User: The target is a DUF7795 domain-containing protein from Marchantiales.

Target sequence: MGEIEEAFKLFMDWVVYLNGLHKLGGQILVEFAKKLGAYRRAKKEEAEYFARVAAAAHSQRLSLYLGPGSWLEDTSKALAAKLDSATTRLWIYLNEAHECLNHLAGISKDAIEEHSEHEATRELERFNLSTGDEVCAGADRTTRNGKFQGRLPFSEYSSMMALIYKMLEEDYNMQRKIVEALGLDTPADALTEYCTMWLEQPCIKWYVIDRALSWTQIPEESMS

Starting nanobody, numbered sequentially: QVQLQESGGGLVQAGGSLRLSCAASGSTSGLFQYGWYRQAPGKEREFVAGIRGKIRTKYADSVKGRFTISRDNDTVYLQMNSLKPEDTAVYYCAAGDLGPWDRPESWDYWGQGTQVTVSS

Structure prediction before any mutation:
């Protein structure tokens, strides 16, 4: 209905979008972890095969038995390609998430600027009333039929947007550091920790998100 | 495992409008990104419009302001207004999890295409 309520709804729509991106990024990270494990096993098998070939250098019969190892190399190359694809998709996620944060910041900034203009107009109107008319305009608050309809003050919306933005920015910074640390040599225990951190989102206070969603009538299952 | 079925193509006069639909079926839970591509005779397949989630959209410069992509569950729409003869092409629906908009190889699933012909 009002301008701040519309801006807040749009803000929360982008929050829901970012959450969907985050879940997809988590799936990609988990698949990266699985494929890295498979890649390491494939490389280990290659190394073991070539060690047996080297040990059989003086035995032509054993060399024929061992056969070519080209399927081992094809397997590890396919896994390396999938790991590269997953890394590329994670960077696309980070870029999109960063752009989403910029949208969130822009919505908040525009709402604050519009409010500042309305406050200046209201101050001018109040000045005019005090110089020529009665104040009370009590009017203002008034009214009978003009009761509040469960509206929140602007400051509640602006504070909530700022709080949510800060939590999401911190979560993004964590995710960026995780993706920057990924590579073919990432230790397995670090990778497990990265997946846990991504999925648990320790920077996010979900009760704040749920409260904000209730202000907009967006279903909580939109964040599932 | 995912099938994409386009509909809504046809013949229309320049300046007219068409609405394409793409229904996704099968194992759709992993699909986050949908898009429309087109291919005119003798040209390469080119990106037209895409949507991620429900709100993030992207348009090729040649269609901005005239085309609108939208999504309702597993059905994606392309509203095409102010059509021009150069919009004549086979339009393909595409879907995947997340990838560059303008790289056809980044999309996991494709429809069979629907013909759009704009007469002058």
């Amino acid at each position: 209905m009002g301008e701040i309520e519309e801006a807040f709804k749009l803000f929360m729509d982008w929050v829901v979008y970012l959450n969907g991106l985050h879940k997809l990024g988590g799936q990609i990270l988990v698949e990266f972890a699985k494929k890295l494990g498979a890649y390491r096993r494939a490389k280990k098998e290659e190394a073991e095969y070539f060690a047996r070939v080297a040990a059989a250098a003086h035995s032509q019969r054993l060399s024929l038995y061992l056969g070519p190892g080209s399927w081992l190399e094809d397997t590890s190359k396919a896994l390396a390609a999938k790991l590269d694809s997953a890394t590329t998709r994670l960077w696309i996620y980070l870029n999109e998430a960063h752009e989403c944060l910029n949208h969130l910041a822009g919505i908040s900034k525009d709402a604050i600027e519009e409010h500042s203009e309305h406050e200046a107009t209201r101050e001018l109107e109040r000045f005019n009333l005090s110089t020529g008319d009665e104040v009370c305009a009590g009017a203002d608050r008034t009214t009978r039929n003009g009761k509040f309809q469960g509206r929140l003050p602007f400051s509640e919306y602006s504070s909530m947007m700022a709080l949510i933005y800060k939590m999401l920015e911190e979560d993004y910074n964590m995710q960026r550091k995780i993706v920057e640390a990924l590579g073919l040599d990432t230790p397995a225990d670090a990778l497990t920790e990265y997946c846990t951190m991504w999925l648990e989102q320790p920077c996010i206070k979900w009760y704040v998100i749920d409260r904000a969603l209730s202000w907009t009538q967006i279903p909580e299952e939109s964040m599932s | 495992q995912v099938q994409l079925q386009e509909s809504g193509g046809g013949l229309v006069q320049a300046g007219g409008s068409l609405r394409l639909s793409c229904a996704a079926s099968g194992s759709t839970s992993g699909l986050f990104q949908y898009g429309w591509y087109r291919q005119a005779p003798g040209k390469e397949r080119e990106f037209v419009a895409g949507i991620r989630g429900k709100i993030r959209t992207k348009y090729a410069d040649s269609v901005k302001g005239r085309f609108t992509i939208s999504r309702d569950n597993d059905t994606v729409y392309l509203q095409m207004n102010s059509l021009k003869p150069e919009d004549t092409a086979v339009y393909y629906c595409a879907a995947g999890d997340l990838g560059p908009w303008d790289r056809p190889e980044s999309w996991d699933y494709w429809g069979q295409g629907t013909q759009v012909t704009v007469s002058s």

All structures and binding changes here are computed, not measured in the lab.

Does I55V/G99F reduce the binder's affinity for the target?

Advisor: Yes, predicted affinity decreases. In CDR2, V55 keeps isoleucine's contacts with target W14 and Y17. In CDR3, G99 grazes target I92, while F99 finds no lasting partner. The contacts don't explain the drop.

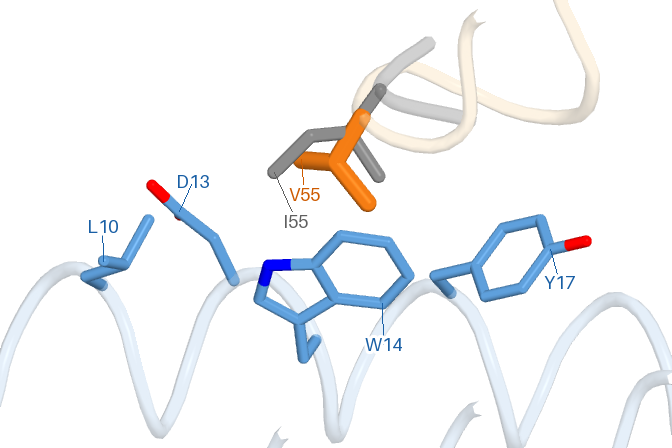
I55V near target W14 and Y17, with the old side chain gray, the new one orange and target residues blue. Each close-up shows one of several predicted models, with close polar atoms joined by dashes; only those that persist from model to model count as bonds in the text.

User: Does R52F/I55M strengthen, weaken or preserve binding?

Advisor: It weakens binding greatly, by this estimate, and the binder can no longer be placed reliably. R52, in CDR2, lies against target Y17 and forms a salt bridge with E96. Phenylalanine cannot supply that charge, though I55M may also contribute.

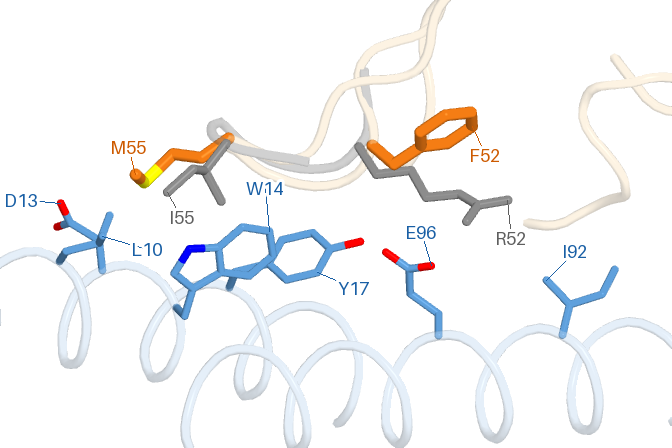
R52F/I55M laid onto the reference pose, near target W14, Y17 and E96.

User: Predict the effect of R52H on complex formation.

Advisor: Complex formation is predicted to be strongly disfavoured, with no dependable pose. Histidine is shorter than arginine and mostly neutral, so the binder probably needs a long, positive side chain to reach target E96.

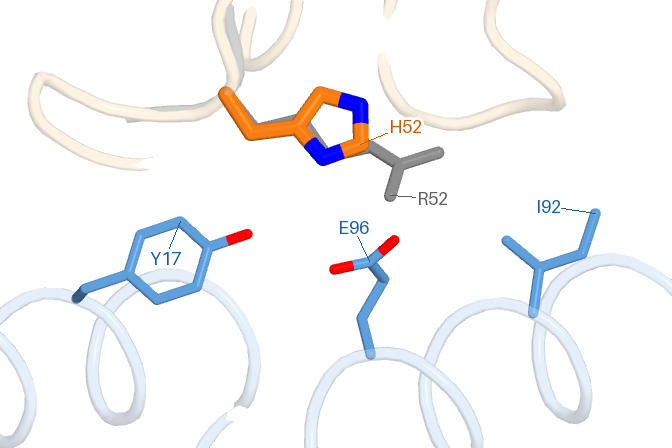
R52H near target Y17, I92 and E96.

User: Does L98T improve affinity?

Advisor: No, predicted affinity drops sharply, and the binding mode becomes uncertain. The binder's L98, in CDR3, sits against target L24, I92 and Y93. Threonine is probably too small and polar for this hydrophobic patch.

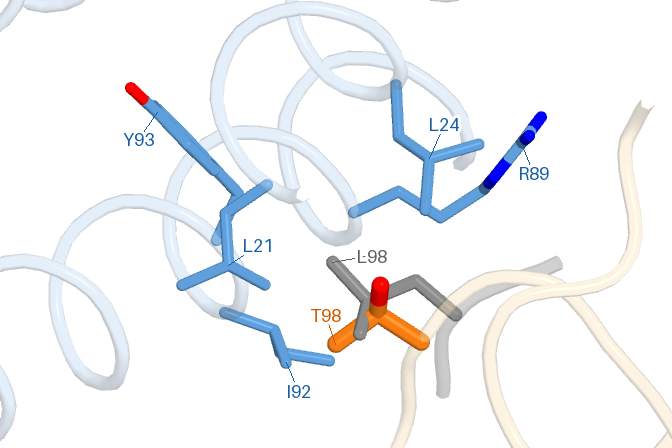
L98T near target L24, I92 and Y93.

User: Is R52K/R103D a downgrade from the reference?

Advisor: No, it is predicted to be a lateral move, so the reference stays. K52 retains the contact with target Y17 and the salt bridge to E96, suggesting that lysine can stand in for arginine. Position 103, in CDR3, holds no steady contact with either charge.

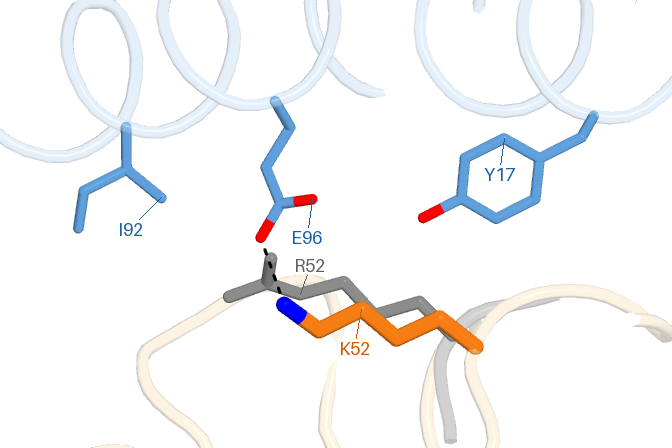
R52K near target Y17, I92 and E96.

User: Where does G30M/R52K stand relative to the reference?

Advisor: Ahead in predicted binding, so it becomes the reference. In CDR1, M30 reaches target Q27, where glycine had no stable contact, and K52 keeps the E96 salt bridge. The binder's L98 also gains contact with E96, while its P100 leaves I92. The earlier lysine mutant was level, which points to methionine's added surface, although G30M is never assessed alone.

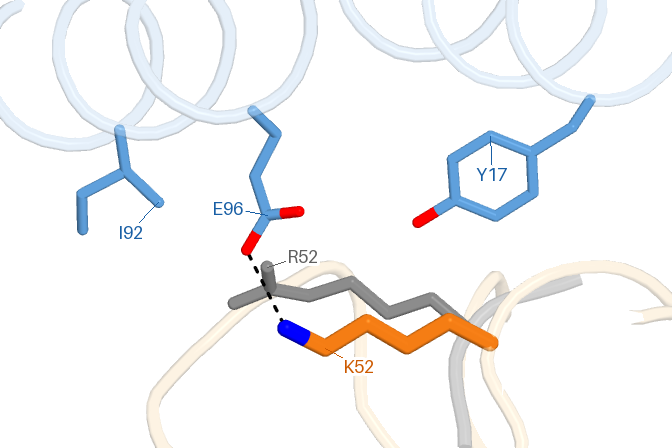
R52K in this mutant, near target Y17, I92 and E96.

User: Does R56N reduce affinity?

Advisor: No, predicted affinity increases, and this mutant is the new reference. The CDR2 residue gives up salt bridges to target E96 and E99, stays against W14 and Y17, and gains a hydrogen bond to Y17. A compact hydrogen-bonding group apparently suits this aromatic surface better than a long, charged one.

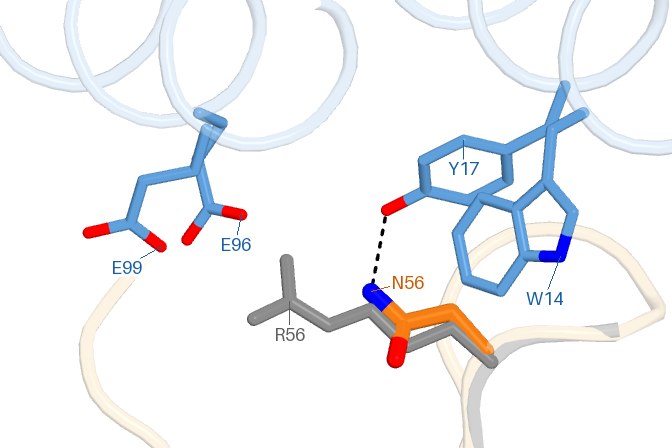
R56N near target W14, Y17, E96 and E99.

User: What is your estimate for G53E/N56E?

Advisor: Binding weakens severely, by this estimate, leaving no trustworthy pose. The binder's G53 just brushes target Y17, and a side chain there may not fit. Both mutations also bring negative charge toward target E96. Crowding and repulsion are plausible, but cannot be separated here.

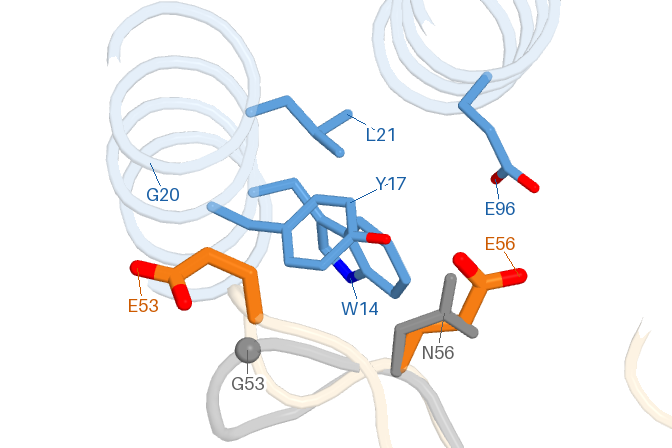
G53E/N56E laid onto the reference pose, near target W14, Y17 and E96.

User: How does N56Y/L98M affect complex formation?

Advisor: It is predicted to be heavily disfavoured. Y56 still meets target W14 and Y17 but lacks asparagine's hydrogen bond. M98 keeps target L24, I92 and Y93 while losing L21 and E96. Both loops give something up, so either mutation could be responsible.

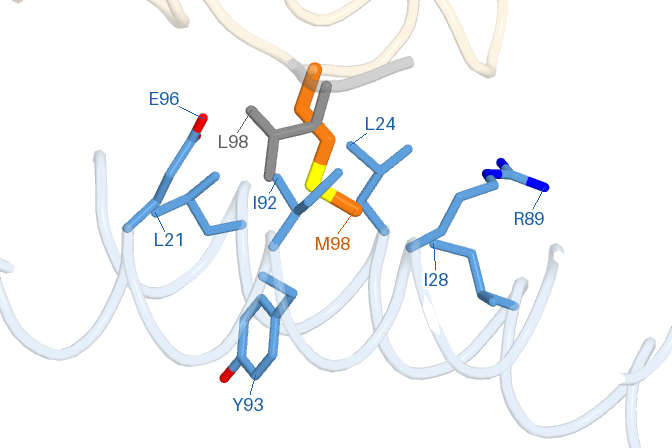
L98M near target L21, L24, I92, Y93 and E96.

User: Does F32G improve affinity?

Advisor: No, modelled affinity drops. The CDR1 phenylalanine covers target Y17, G20, L21 and L24, whereas glycine only skims L24. In CDR3, D97 also loses target L24, and L98 loses I92 and Y93. The ring seems both to fill the space over the target's G20 and to steady the neighbouring loop.

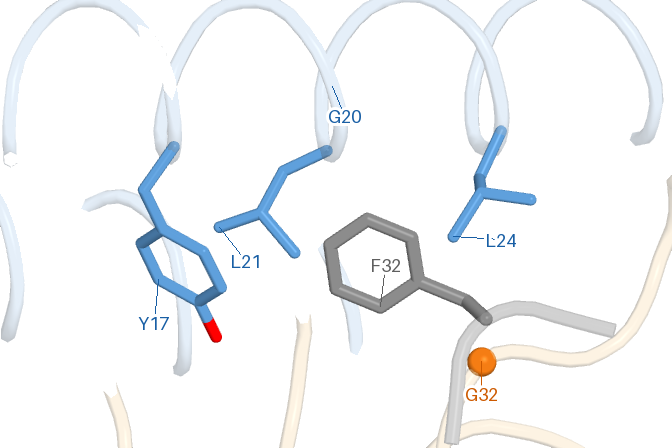
F32G near target Y17, G20, L21 and L24.

User: Should G53F be considered a downgrade?

Advisor: Yes, a large predicted downgrade, with no convincing placement of the binder. As with the glutamate mutant, there may be no room for a side chain beside target Y17, or CDR2 may need glycine's backbone flexibility.

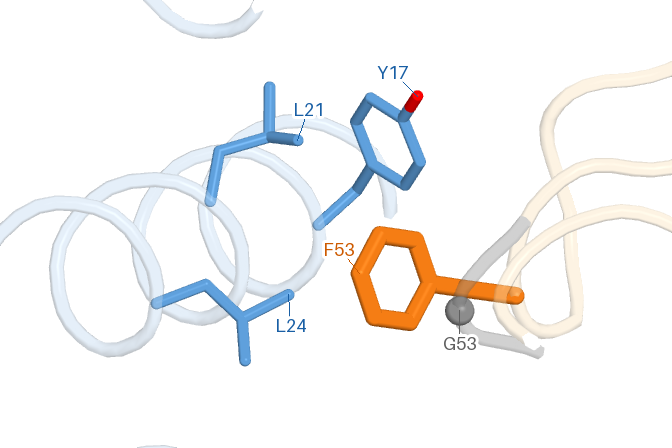
G53F near target Y17, L21 and L24.

User: Where does D97P/P100D stand?

Advisor: Behind the reference, as predicted binding goes. The binder's D97 rests on target L24 and forms a salt bridge with R89. Proline loses the bridge and only grazes L24. Position 100 has no steady contact before or after, so the lost charge pair is the likelier cause, though moving a proline could also reshape CDR3.

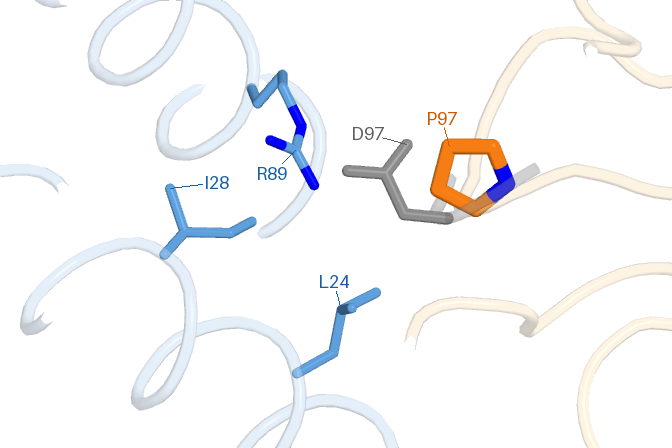
D97P near target L24, I28 and R89.

User: Does K54H/L98I/W107Y reduce affinity?

Advisor: No, computed affinity increases, and all three mutations carry into the new reference. In CDR2, H54 settles against target V16 and Y17, where lysine had no lasting contact. I98 keeps target L21, L24, I92 and E96 but releases Y93. Position 107, in CDR3, makes no stable contact either way. Histidine's added packing is a plausible source of the gain, but no mutant isolates it.

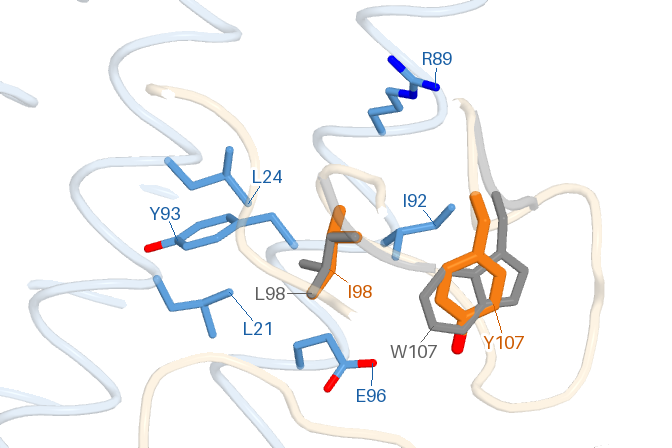
L98I/W107Y, with target L21, L24, I92, Y93 and E96.

User: Does F32A/K52E/I98V strengthen, weaken or preserve binding?

Advisor: It weakens binding greatly, by this estimate, and the binder moves to a different pose. A32 now touches the target's H98, E52 pairs with target R176, and the binder's V98 lies against target W91, L94, N95 and H98. Shrinking two hydrophobic side chains and reversing the charge facing target E96 probably undermines the original site, and the new contacts do not compensate.

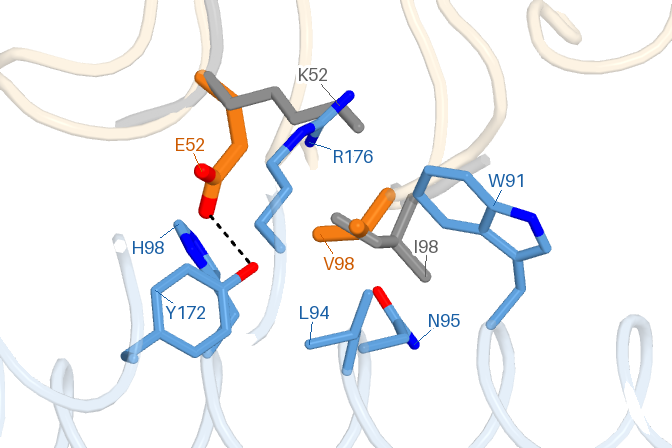
K52E/I98V with the old binder laid onto the new pose, near target W91, N95, H98 and R176.

User: Predict the outcome of F32H/H54M.

Advisor: Complex formation is predicted to be disfavoured. H32 keeps target Y17, L21 and L24 but misses G20, and M54 loses histidine's contacts with target V16 and Y17. The binder's K52 also slips off Y17. A more polar ring at 32 and the missing ring at 54 could each cost packing.

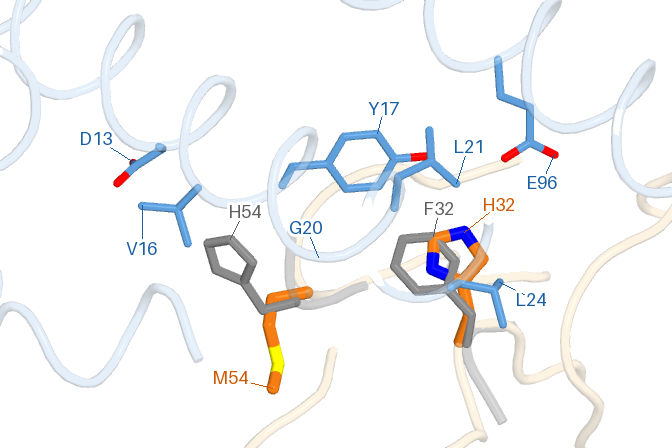
F32H/H54M near target V16, Y17, G20, L21 and L24.

User: Does D102E/P104E improve affinity?

Advisor: No, predicted affinity is about steady, and the reference stays. Neither CDR3 position engages the target consistently, before or after.

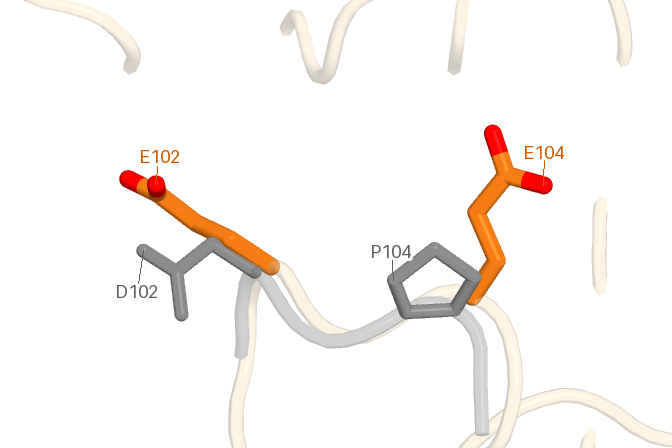
D102E/P104E, with no target residue close enough to be drawn.

User: Which design is best overall, and what does this target want from a binder?

Advisor: The best carries G30M/R52K/K54H/R56N/L98I/W107Y. It is predicted to bind far better than the starting nanobody, with a confidently modelled interface.

Its sequence is: QVQLQESGGGLVQAGGSLRLSCAASGSTSMLFQYGWYRQAPGKEREFVAGIKGHINTKYADSVKGRFTISRDNDTVYLQMNSLKPEDTAVYYCAAGDIGPWDRPESYDYWGQGTQVTVSS

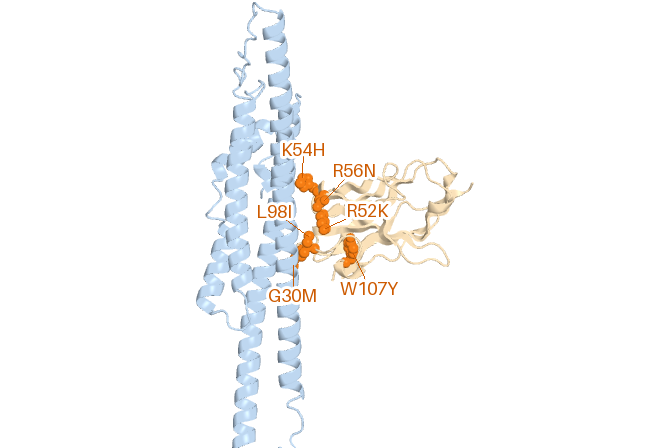
The final complex, with the target pale blue, the binder pale orange and the changed side chains as orange spheres.

The predictions favour hydrophobic cover of the target's helical face around Y17, L21, L24 and I92. The binder supplies it with phenylalanine at 32 and leucine or isoleucine at 98, extended by M30 toward target Q27. Two charge pairs flank this core: lysine or arginine at 52 with target E96, and aspartate at 97 with target R89. Around target W14, V16 and Y17, the best design uses H54, I55 and a hydrogen-bonding N56, with glycine kept at 53.

The predictions argue against removing the ring at 32, losing the positive charge at 52, placing bulk at 53 or putting a small polar residue at 98. Mutants that replace D97 or N56 also fall behind, though only alongside other mutations. Positions 102 to 104 appear tolerant, and the acidic replacements tried there bring no clear gain.